The target is a DUF982 domain-containing protein from the Rhizobium/Agrobacterium group.

Target sequence: MAAKMWDSPVCVGDDLIFGPFQAHQFLKSRRKHHLDPSLAAAEAAIRAALDGRVTVDEARERFQAALNSAKLS

Starting minibinder: SLKFFHKFPRKTLLKAFKKLLKEILESLQKIKKNPSPESKIIFRDLKSNFNYLMKYINALAASGDTEGEEELAEVLEIAEKIKKEFEEMEQ

Computed backbone of the complex, before any changes:
Amino acid sequence: MAAKMWDSPVCVGDDLIFGPFQAHQFLKSRRKHHLDPSLAAAEAAIRAALDGRVTVDEARERFQAALNSAKLS
Amino acid sequence: SLKFFHKFPRKTLLKAFKKLLKEILESLQKIKKNPSPESKIIFRDLKSNFNYLMKYINALAASGDTEGEEELAEVLEIAEKIKKEFEEMEQ
């Protein structure tokens, strides 16, 4: 379940997330807190990128937006 | 781009690269043990990700900075294991 990495990582605290696989694992660990619609949209976009149905750039954009909305970045 | 290197401490980058390399190695070992119709695509993507990471790892190794030598050595050790896996699987 590999996908292309992002040209620039997304920062979460002291951690760097380089692509959709890491982002998926991050969001999965946060499921107890994902009542935010942006997080749900990010999960869907990340899954679609892992399946090759959307670009990794779209997934990155959604993931960054979800982090900003949830105040995790 | 190599410009993001200047935003993060060397040890932070090396820890992130170590984690990613471990994930690549584990994925390679998994498709080696349990081949599937998707193994060819996964292998190609893993190789692309590995080559991407090695560009940054080699740049950190060449910088002359002595901080994080133990972390760099660990990263390079895993990178060598991945190279050997690629060589074996491409035979």

All structures and binding effects here are computed rather than measured.

## Mutant 1

In the starting binder, our first reference, Thr12 grazes target Asp14, Ala16 rests on Leu16, Ile41 has no steady partner, and Tyr52 packs on Met5 while hydrogen-bonding to the Trp6 and Asp7 backbone. Gain, loss or no change from p.Thr12Lys/p.Ala16Gly/p.Ile41Lys/p.Tyr52Glu?

A predicted gain, making this the reference. The binder shifts: Lys12 lies on target Leu16, Gly16 skims Phe18, and Glu52 meets Lys4 and Met5, hydrogen-bonding to the latter's backbone. Lys41 bonds to the target's Leu50 backbone and forms a salt bridge with Asp51, while binder Lys19 pairs with Asp15. These charge pairs may help, but no single mutation can be credited.

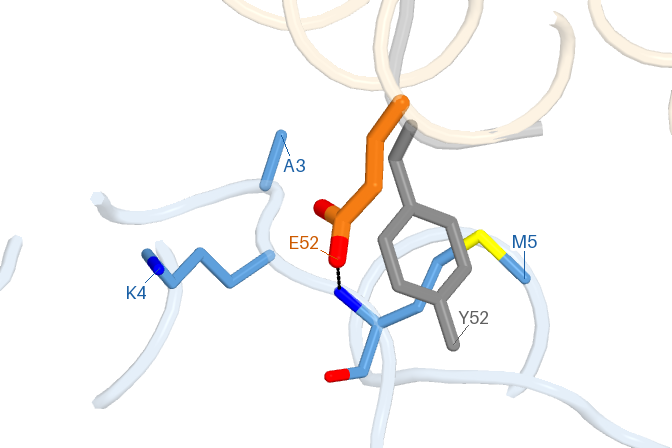
p.Tyr52Glu near target Ala3, Lys4 and Met5, with the old binder overlaid on the new pose (old side chain gray, new orange, target blue). Each close-up shows one of several predicted models, with close polar atoms joined by dashes; the description keeps to bonds found in a majority of the models.

## Mutant 2

Binder Ser1 only brushes target Asp7. Would you keep p.Ser1Glu, cut it, or be indifferent?

Indifferent; predicted binding is flat, and the reference stays. Glu1 finds no lasting partner, suggesting that this end of the chain contributes little.

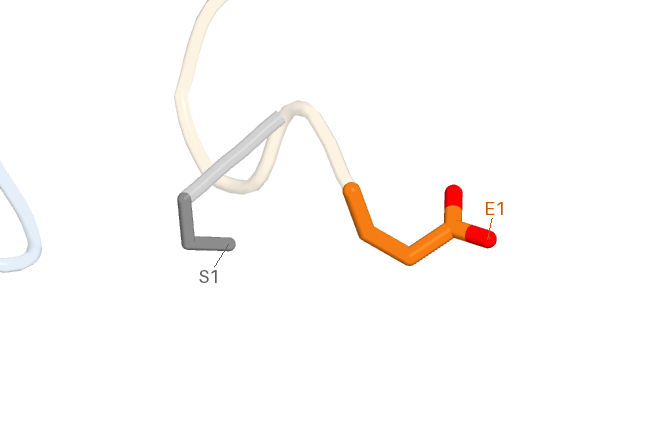
p.Ser1Glu, with the old binder overlaid on the new pose and no target residue close enough to draw.

## Mutant 3

Gly16, in the binder's first helix, barely reaches target Phe18. Does p.Gly16Trp weaken binding?

Yes, it is predicted to be far weaker, and we keep glycine. The mutant has no reliable placement on the target. Tryptophan is probably too bulky for a spot that accommodates glycine or alanine.

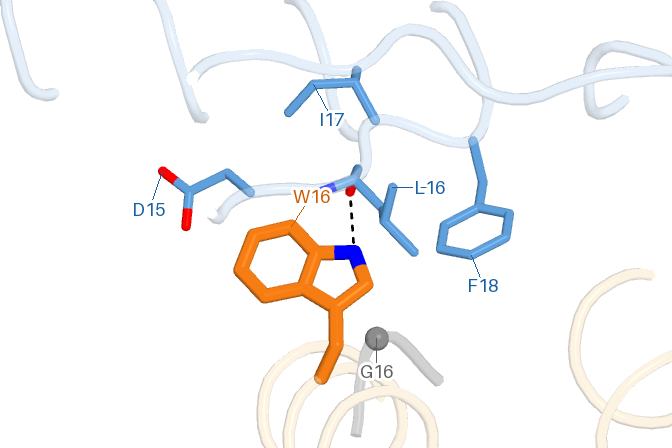
p.Gly16Trp beside target Asp15, Leu16, Ile17 and Phe18.

## Mutant 4

Binder Glu52 packs against target Lys4 and Met5 and bonds to the Met5 backbone. Gain, loss or no change from p.Glu52Asp?

No predicted change, so glutamate stays. The shorter aspartate loses Lys4 but preserves both interactions with Met5, which is apparently enough.

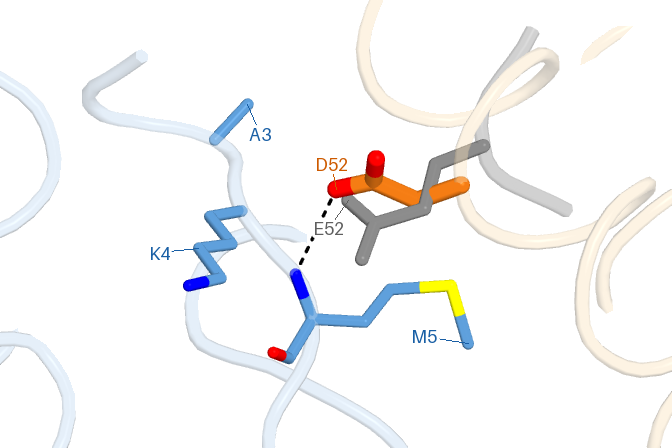
p.Glu52Asp beside target Ala3, Lys4 and Met5.

## Mutant 5

Lys19, on the binder's first helix, forms a salt bridge with target Asp15. What is your call on p.Lys19Arg: keep, cut or indifferent?

Indifferent; modelled binding holds level, and lysine remains. Arginine makes the same bridge, so either positive side chain seems to serve.

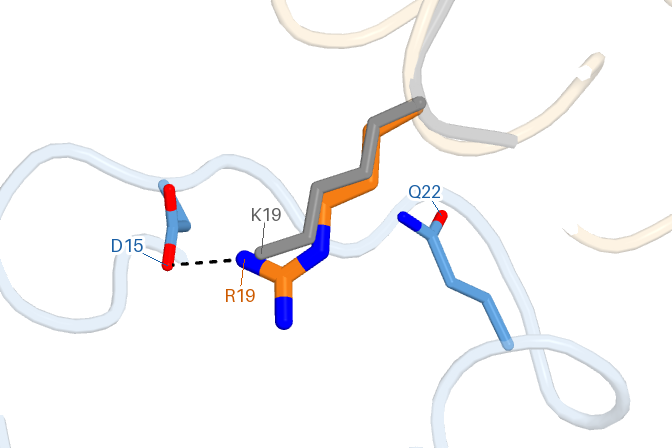
p.Lys19Arg with target Asp15 and Gln22.

## Mutant 6

Asn49, on the binder's second helix, lies against target Phe21. Does p.Asn49Val make a weaker binder?

No, a stronger one by prediction, and it becomes the reference. Valine keeps Phe21 and adds target Ala3. A nonpolar side chain likely suits these neighbours better than an amide, which gives up bonds to water when buried.

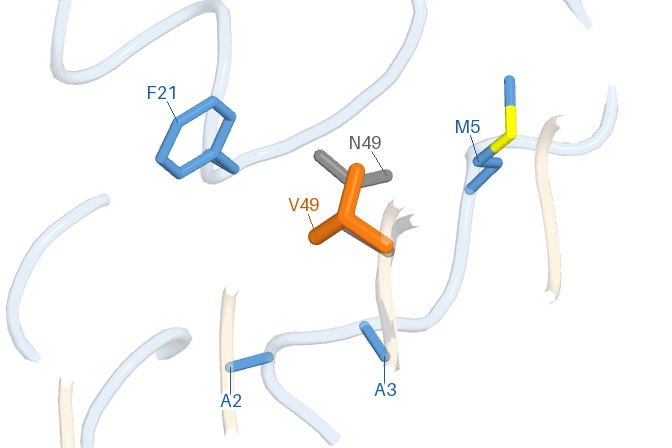
p.Asn49Val among target Ala2, Ala3, Met5 and Phe21.

## Mutant 7

Binder Tyr56 rests on target Met5. Is p.Tyr56Ile a gain, a loss or neither?

Neither, as computed, so tyrosine stays. Isoleucine also covers Met5, suggesting that the aromatic ring is dispensable. Elsewhere, binder Asp45 picks up target Ala3, while binder Phe4 leaves Pro9 and Phe18.

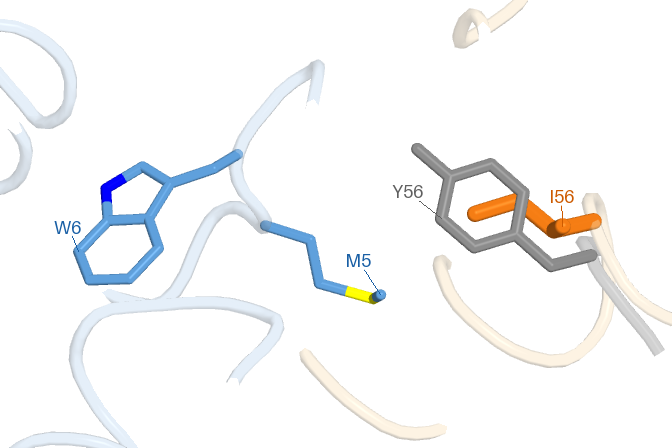
p.Tyr56Ile beside target Met5 and Trp6.

## Mutant 8

In the current reference, binder Lys7 grazes target Ser8, Lys41 only brushes Leu50 and Asp51, Leu46 packs on Phe21, and Glu52 holds Lys4 and Met5. Keep, cut or shrug at p.Lys7Arg/p.Lys41Arg/p.Leu46Asp/p.Glu52Asp?

Cut; predicted binding worsens. Arg7 still grazes target Ser8 and Asp52 retains Met5, but Arg41 has no steady contact and Asp46 scarcely reaches Phe21. Since p.Glu52Asp was neutral alone, suspicion falls on the others, especially the charge placed beside a hydrophobic ring.

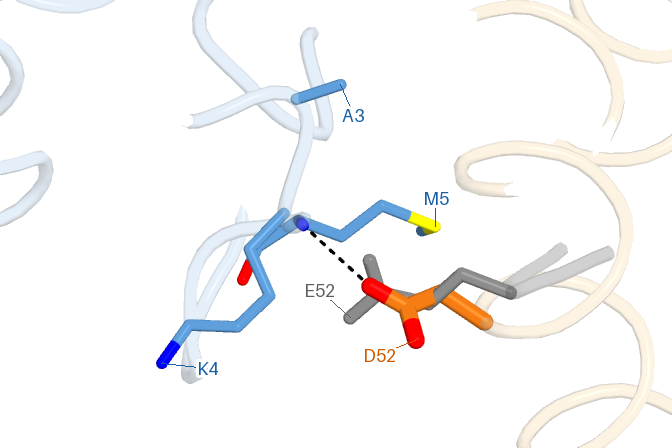
p.Glu52Asp, one of this mutant's mutations, with target Ala3, Lys4 and Met5.

## Mutant 9

Binder Ser1 skims target Asp7, Val49 touches Ala3 and Phe21, Glu52 engages Lys4 and Met5, and Leu53 packs on Met5. Does p.Ser1His/p.Val49Ala/p.Glu52Ala/p.Leu53His weaken the binder?

Yes, by a large predicted margin, so the reference stands. His1 has no stable partner, Ala49 loses target Ala3, Ala52 gives up the backbone bond and most of its packing, and the more polar His53 lies on Met5. Thinner hydrophobic cover around target Met5 is a plausible shared cause.

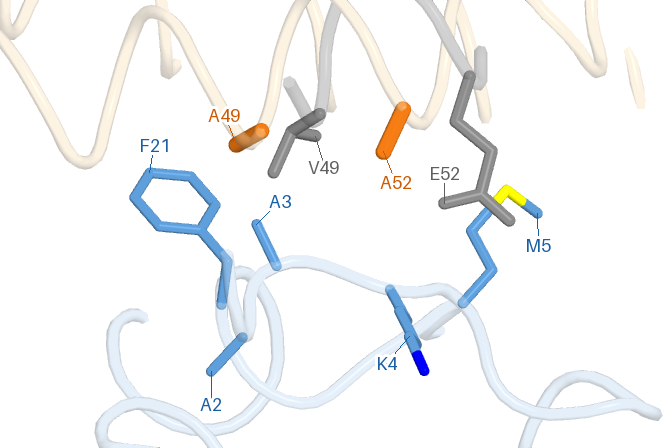
p.Glu52Ala and p.Val49Ala with target Ala2, Ala3, Lys4, Met5 and Phe21.

## Mutant 10

Glu23, on the binder's first helix, makes glancing contact with target Gln22 and Gln25. Gain, loss or no change from p.Glu23Leu?

A computed gain, and a new reference. Leucine settles against Phe21, Gln22 and Gln25 on the target helix, while binder Leu20 lets go of Phe21. Its hydrocarbon probably fits the ring and the glutamines' carbon stems better than a carboxylate does.

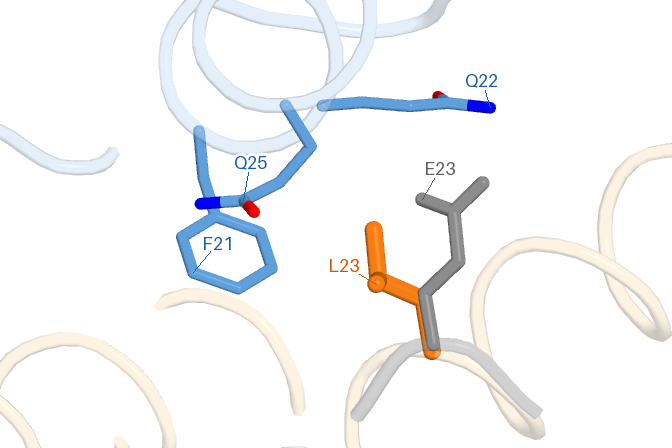
p.Glu23Leu against target Phe21, Gln22 and Gln25.

## Mutant 11

Binder Ser48 barely meets target Met1 and Ala3. Is p.Ser48Asp one to keep, one to cut, or immaterial?

Immaterial; expected binding is flat, and serine stays for now. Aspartate packs against target Lys4 without forming a salt bridge, so an added contact need not bring a benefit.

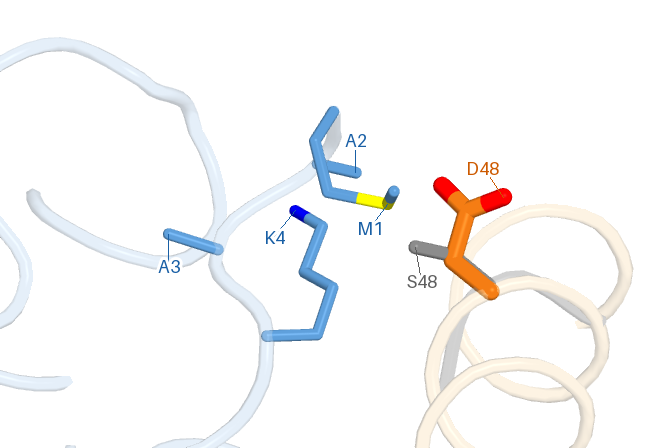
p.Ser48Asp near target Met1, Ala2, Ala3 and Lys4.

## Mutant 12

Arg44, on the binder's second helix, has no steady hold on the target. Does the charge reversal p.Arg44Glu weaken binding?

No, predicted binding is unchanged, as is the reference. Glutamate also makes no lasting contact, which probably explains the tolerance.

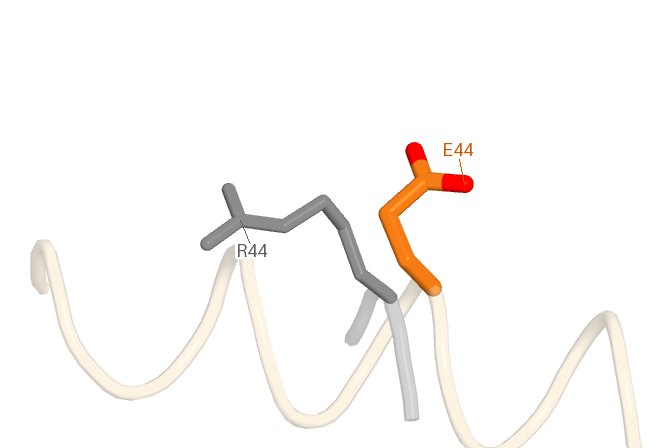
p.Arg44Glu, with no target residue close enough to draw.

## Mutant 13

Binder Ser27 grazes target Phe21, Gln29 has no regular partner, Leu46 packs on Phe21, and Ser48 brushes Met1 and Ala3. Gain, loss or no change from p.Ser27Thr/p.Gln29Arg/p.Leu46Ala/p.Ser48Asp?

A predicted gain, and all four enter the reference. Thr27 and Ala46 both pack on target Phe21, Asp48 meets Lys4, and Arg29 stays free. Binder Asp45 also joins Phe21, while it and Val49 lose Ala3. Since p.Ser48Asp did little alone, a snugger fit around Phe21 is a likely but unproven explanation.

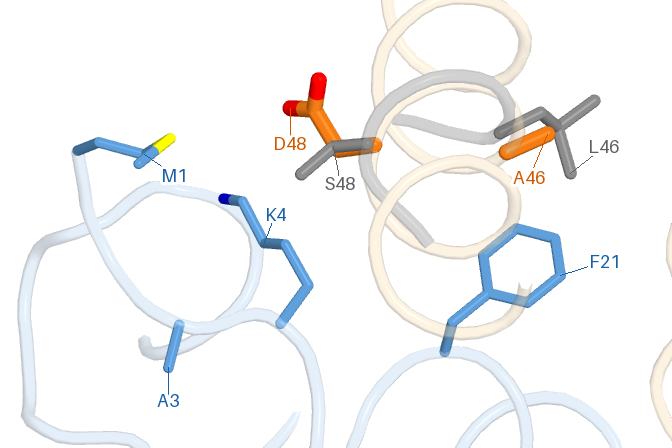
p.Ser48Asp and p.Leu46Ala with target Met1, Ala3, Lys4 and Phe21.

## Mutant 14

Binder Lys12 bonds to the target's Asp14 backbone and lies on Leu16, Phe17 packs on Phe18, Leu23 covers Phe21, Gln22 and Gln25, and Ala46 touches Phe21. Keep, cut or indifferent on p.Lys12Arg/p.Phe17Leu/p.Leu23Ala/p.Ala46Thr?

Cut; modelled binding is far worse. Leu17 retains target Phe18, but Arg12 loses the backbone bond, Ala23 loses its contacts, and Thr46 barely reaches Phe21. Binder Thr27 also leaves that ring. Uncovering Phe21 is probably costly, though the blame cannot be divided.

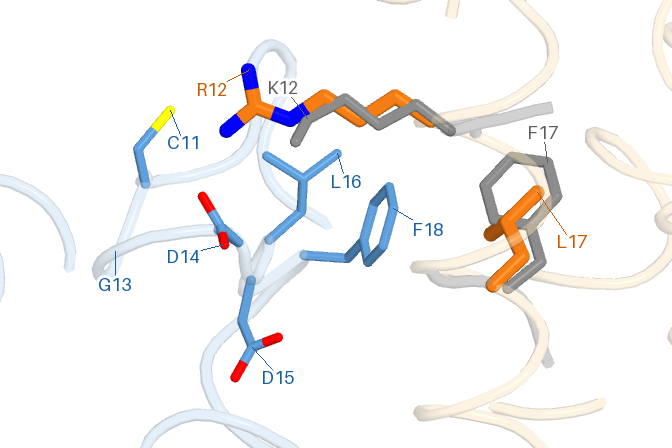
p.Lys12Arg and p.Phe17Leu with target Cys11, Gly13, Asp14, Asp15, Leu16 and Phe18.

## Mutant 15

Ser36, in the loop between the binder's helices, has no steady target contact. Does p.Ser36Gly make a weaker binder?

No, computed binding is about the same, and serine stays. Glycine also keeps clear of the target, and the loop seems to tolerate its flexibility.

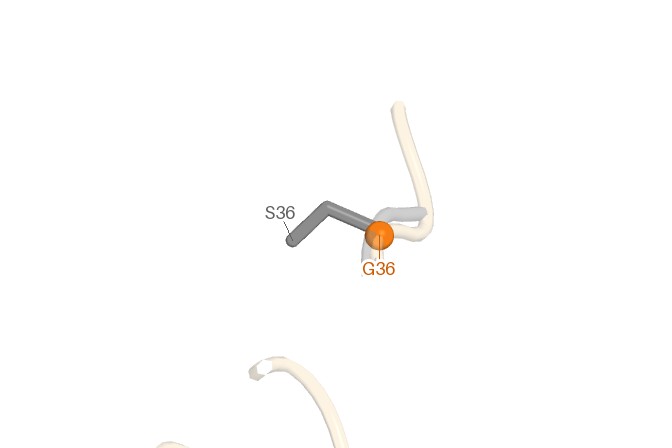
p.Ser36Gly, with no target residue near enough to show.

## Mutant 16

Ser63, late in the binder's second helix, has no regular target partner. Gain, loss or no change from p.Ser63Met?

No predicted change, so the reference holds. Methionine finds no partner either, presumably leaving its extra hydrophobic surface unused.

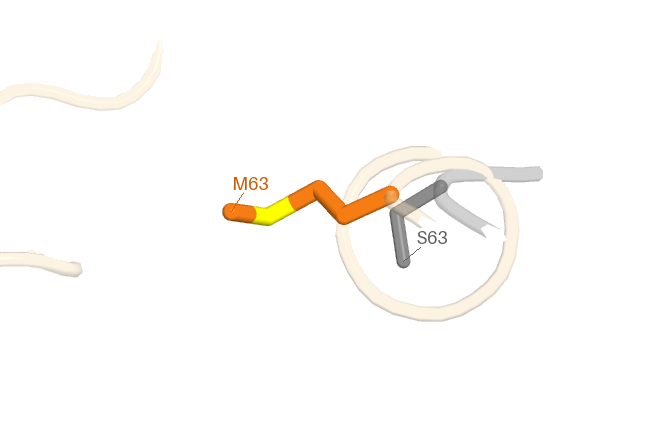
p.Ser63Met, with no target residue within drawing range.

## Mutant 17

Binder Phe8 packs on target Pro9, Cys11 and Leu16, and Lys12 engages Asp14 and Leu16. Binder Lys41 bonds to the target's Leu50 backbone and pairs with Asp51, while Glu52 rests on Met5. What is your call on p.Phe8Trp/p.Lys12His/p.Lys41Leu/p.Glu52Leu: keep, cut or indifferent?

Cut; predicted binding worsens. Trp8, His12 and Leu52 preserve their predecessors' contacts, but Leu41 loses its hold. Although binder Arg44 takes over the Leu50 bond, the Asp51 salt bridge is gone, making it the leading suspect among these simultaneous changes.

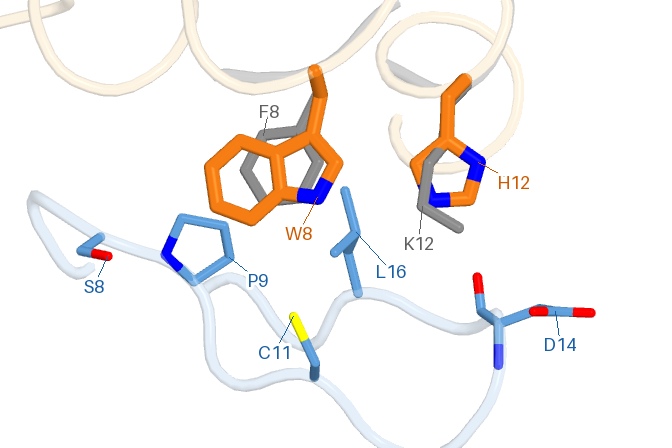
p.Phe8Trp and p.Lys12His with target Ser8, Pro9, Cys11, Asp14 and Leu16.

## What the predictions favor

The best design is mutant 13, which also carries the mutations of mutants 1, 6 and 10. It is predicted to bind far better than the start, with a confidently modelled interface.

Its sequence: SLKFFHKFPRKKLLKGFKKLLKLILETLRKIKKNPSPESKKIFRDAKDVFNELMKYINALAASGDTEGEEELAEVLEIAEKIKKEFEEMEQ

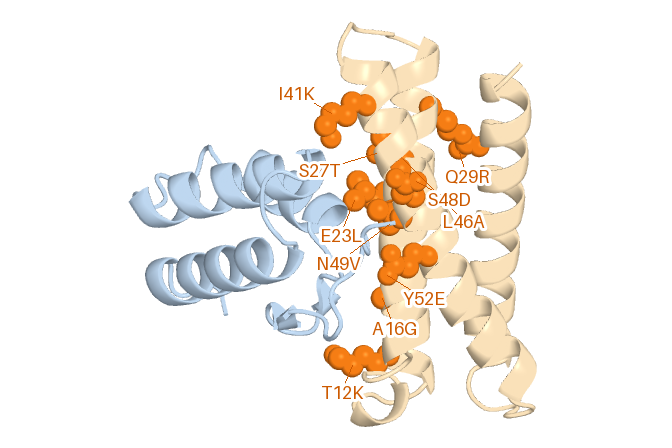
The final complex, with the target pale blue, the binder pale orange, and side chains that differ from the start as orange spheres.

The predictions favor close, mostly nonpolar packing around target Phe21. Binder Leu23 and Val49 have the clearest support, each having helped alone, and Thr27, Asp45 and Ala46 complete the surround.

Binder Phe4 and Phe8 lay aromatic rings over target Pro9 and nearby residues, while Phe17 and Leu20 cover target Phe18. Binder Glu52, Leu53 and Tyr56 enclose target Met5, with aspartate tolerated at 52 and isoleucine at 56. For polar contacts, the models favor a positive residue at binder position 19 for target Asp15 and, more tentatively, lysines at 41 for Asp51 and at 12 for the Asp14 backbone.

Above all, the predictions argue against bulk at binder position 16. Combined mutations also caution against shrinking 23 or 49, charging 46, making 53 polar, or replacing Lys41. Little is expected from changing binder positions 1, 36, 44 or 63.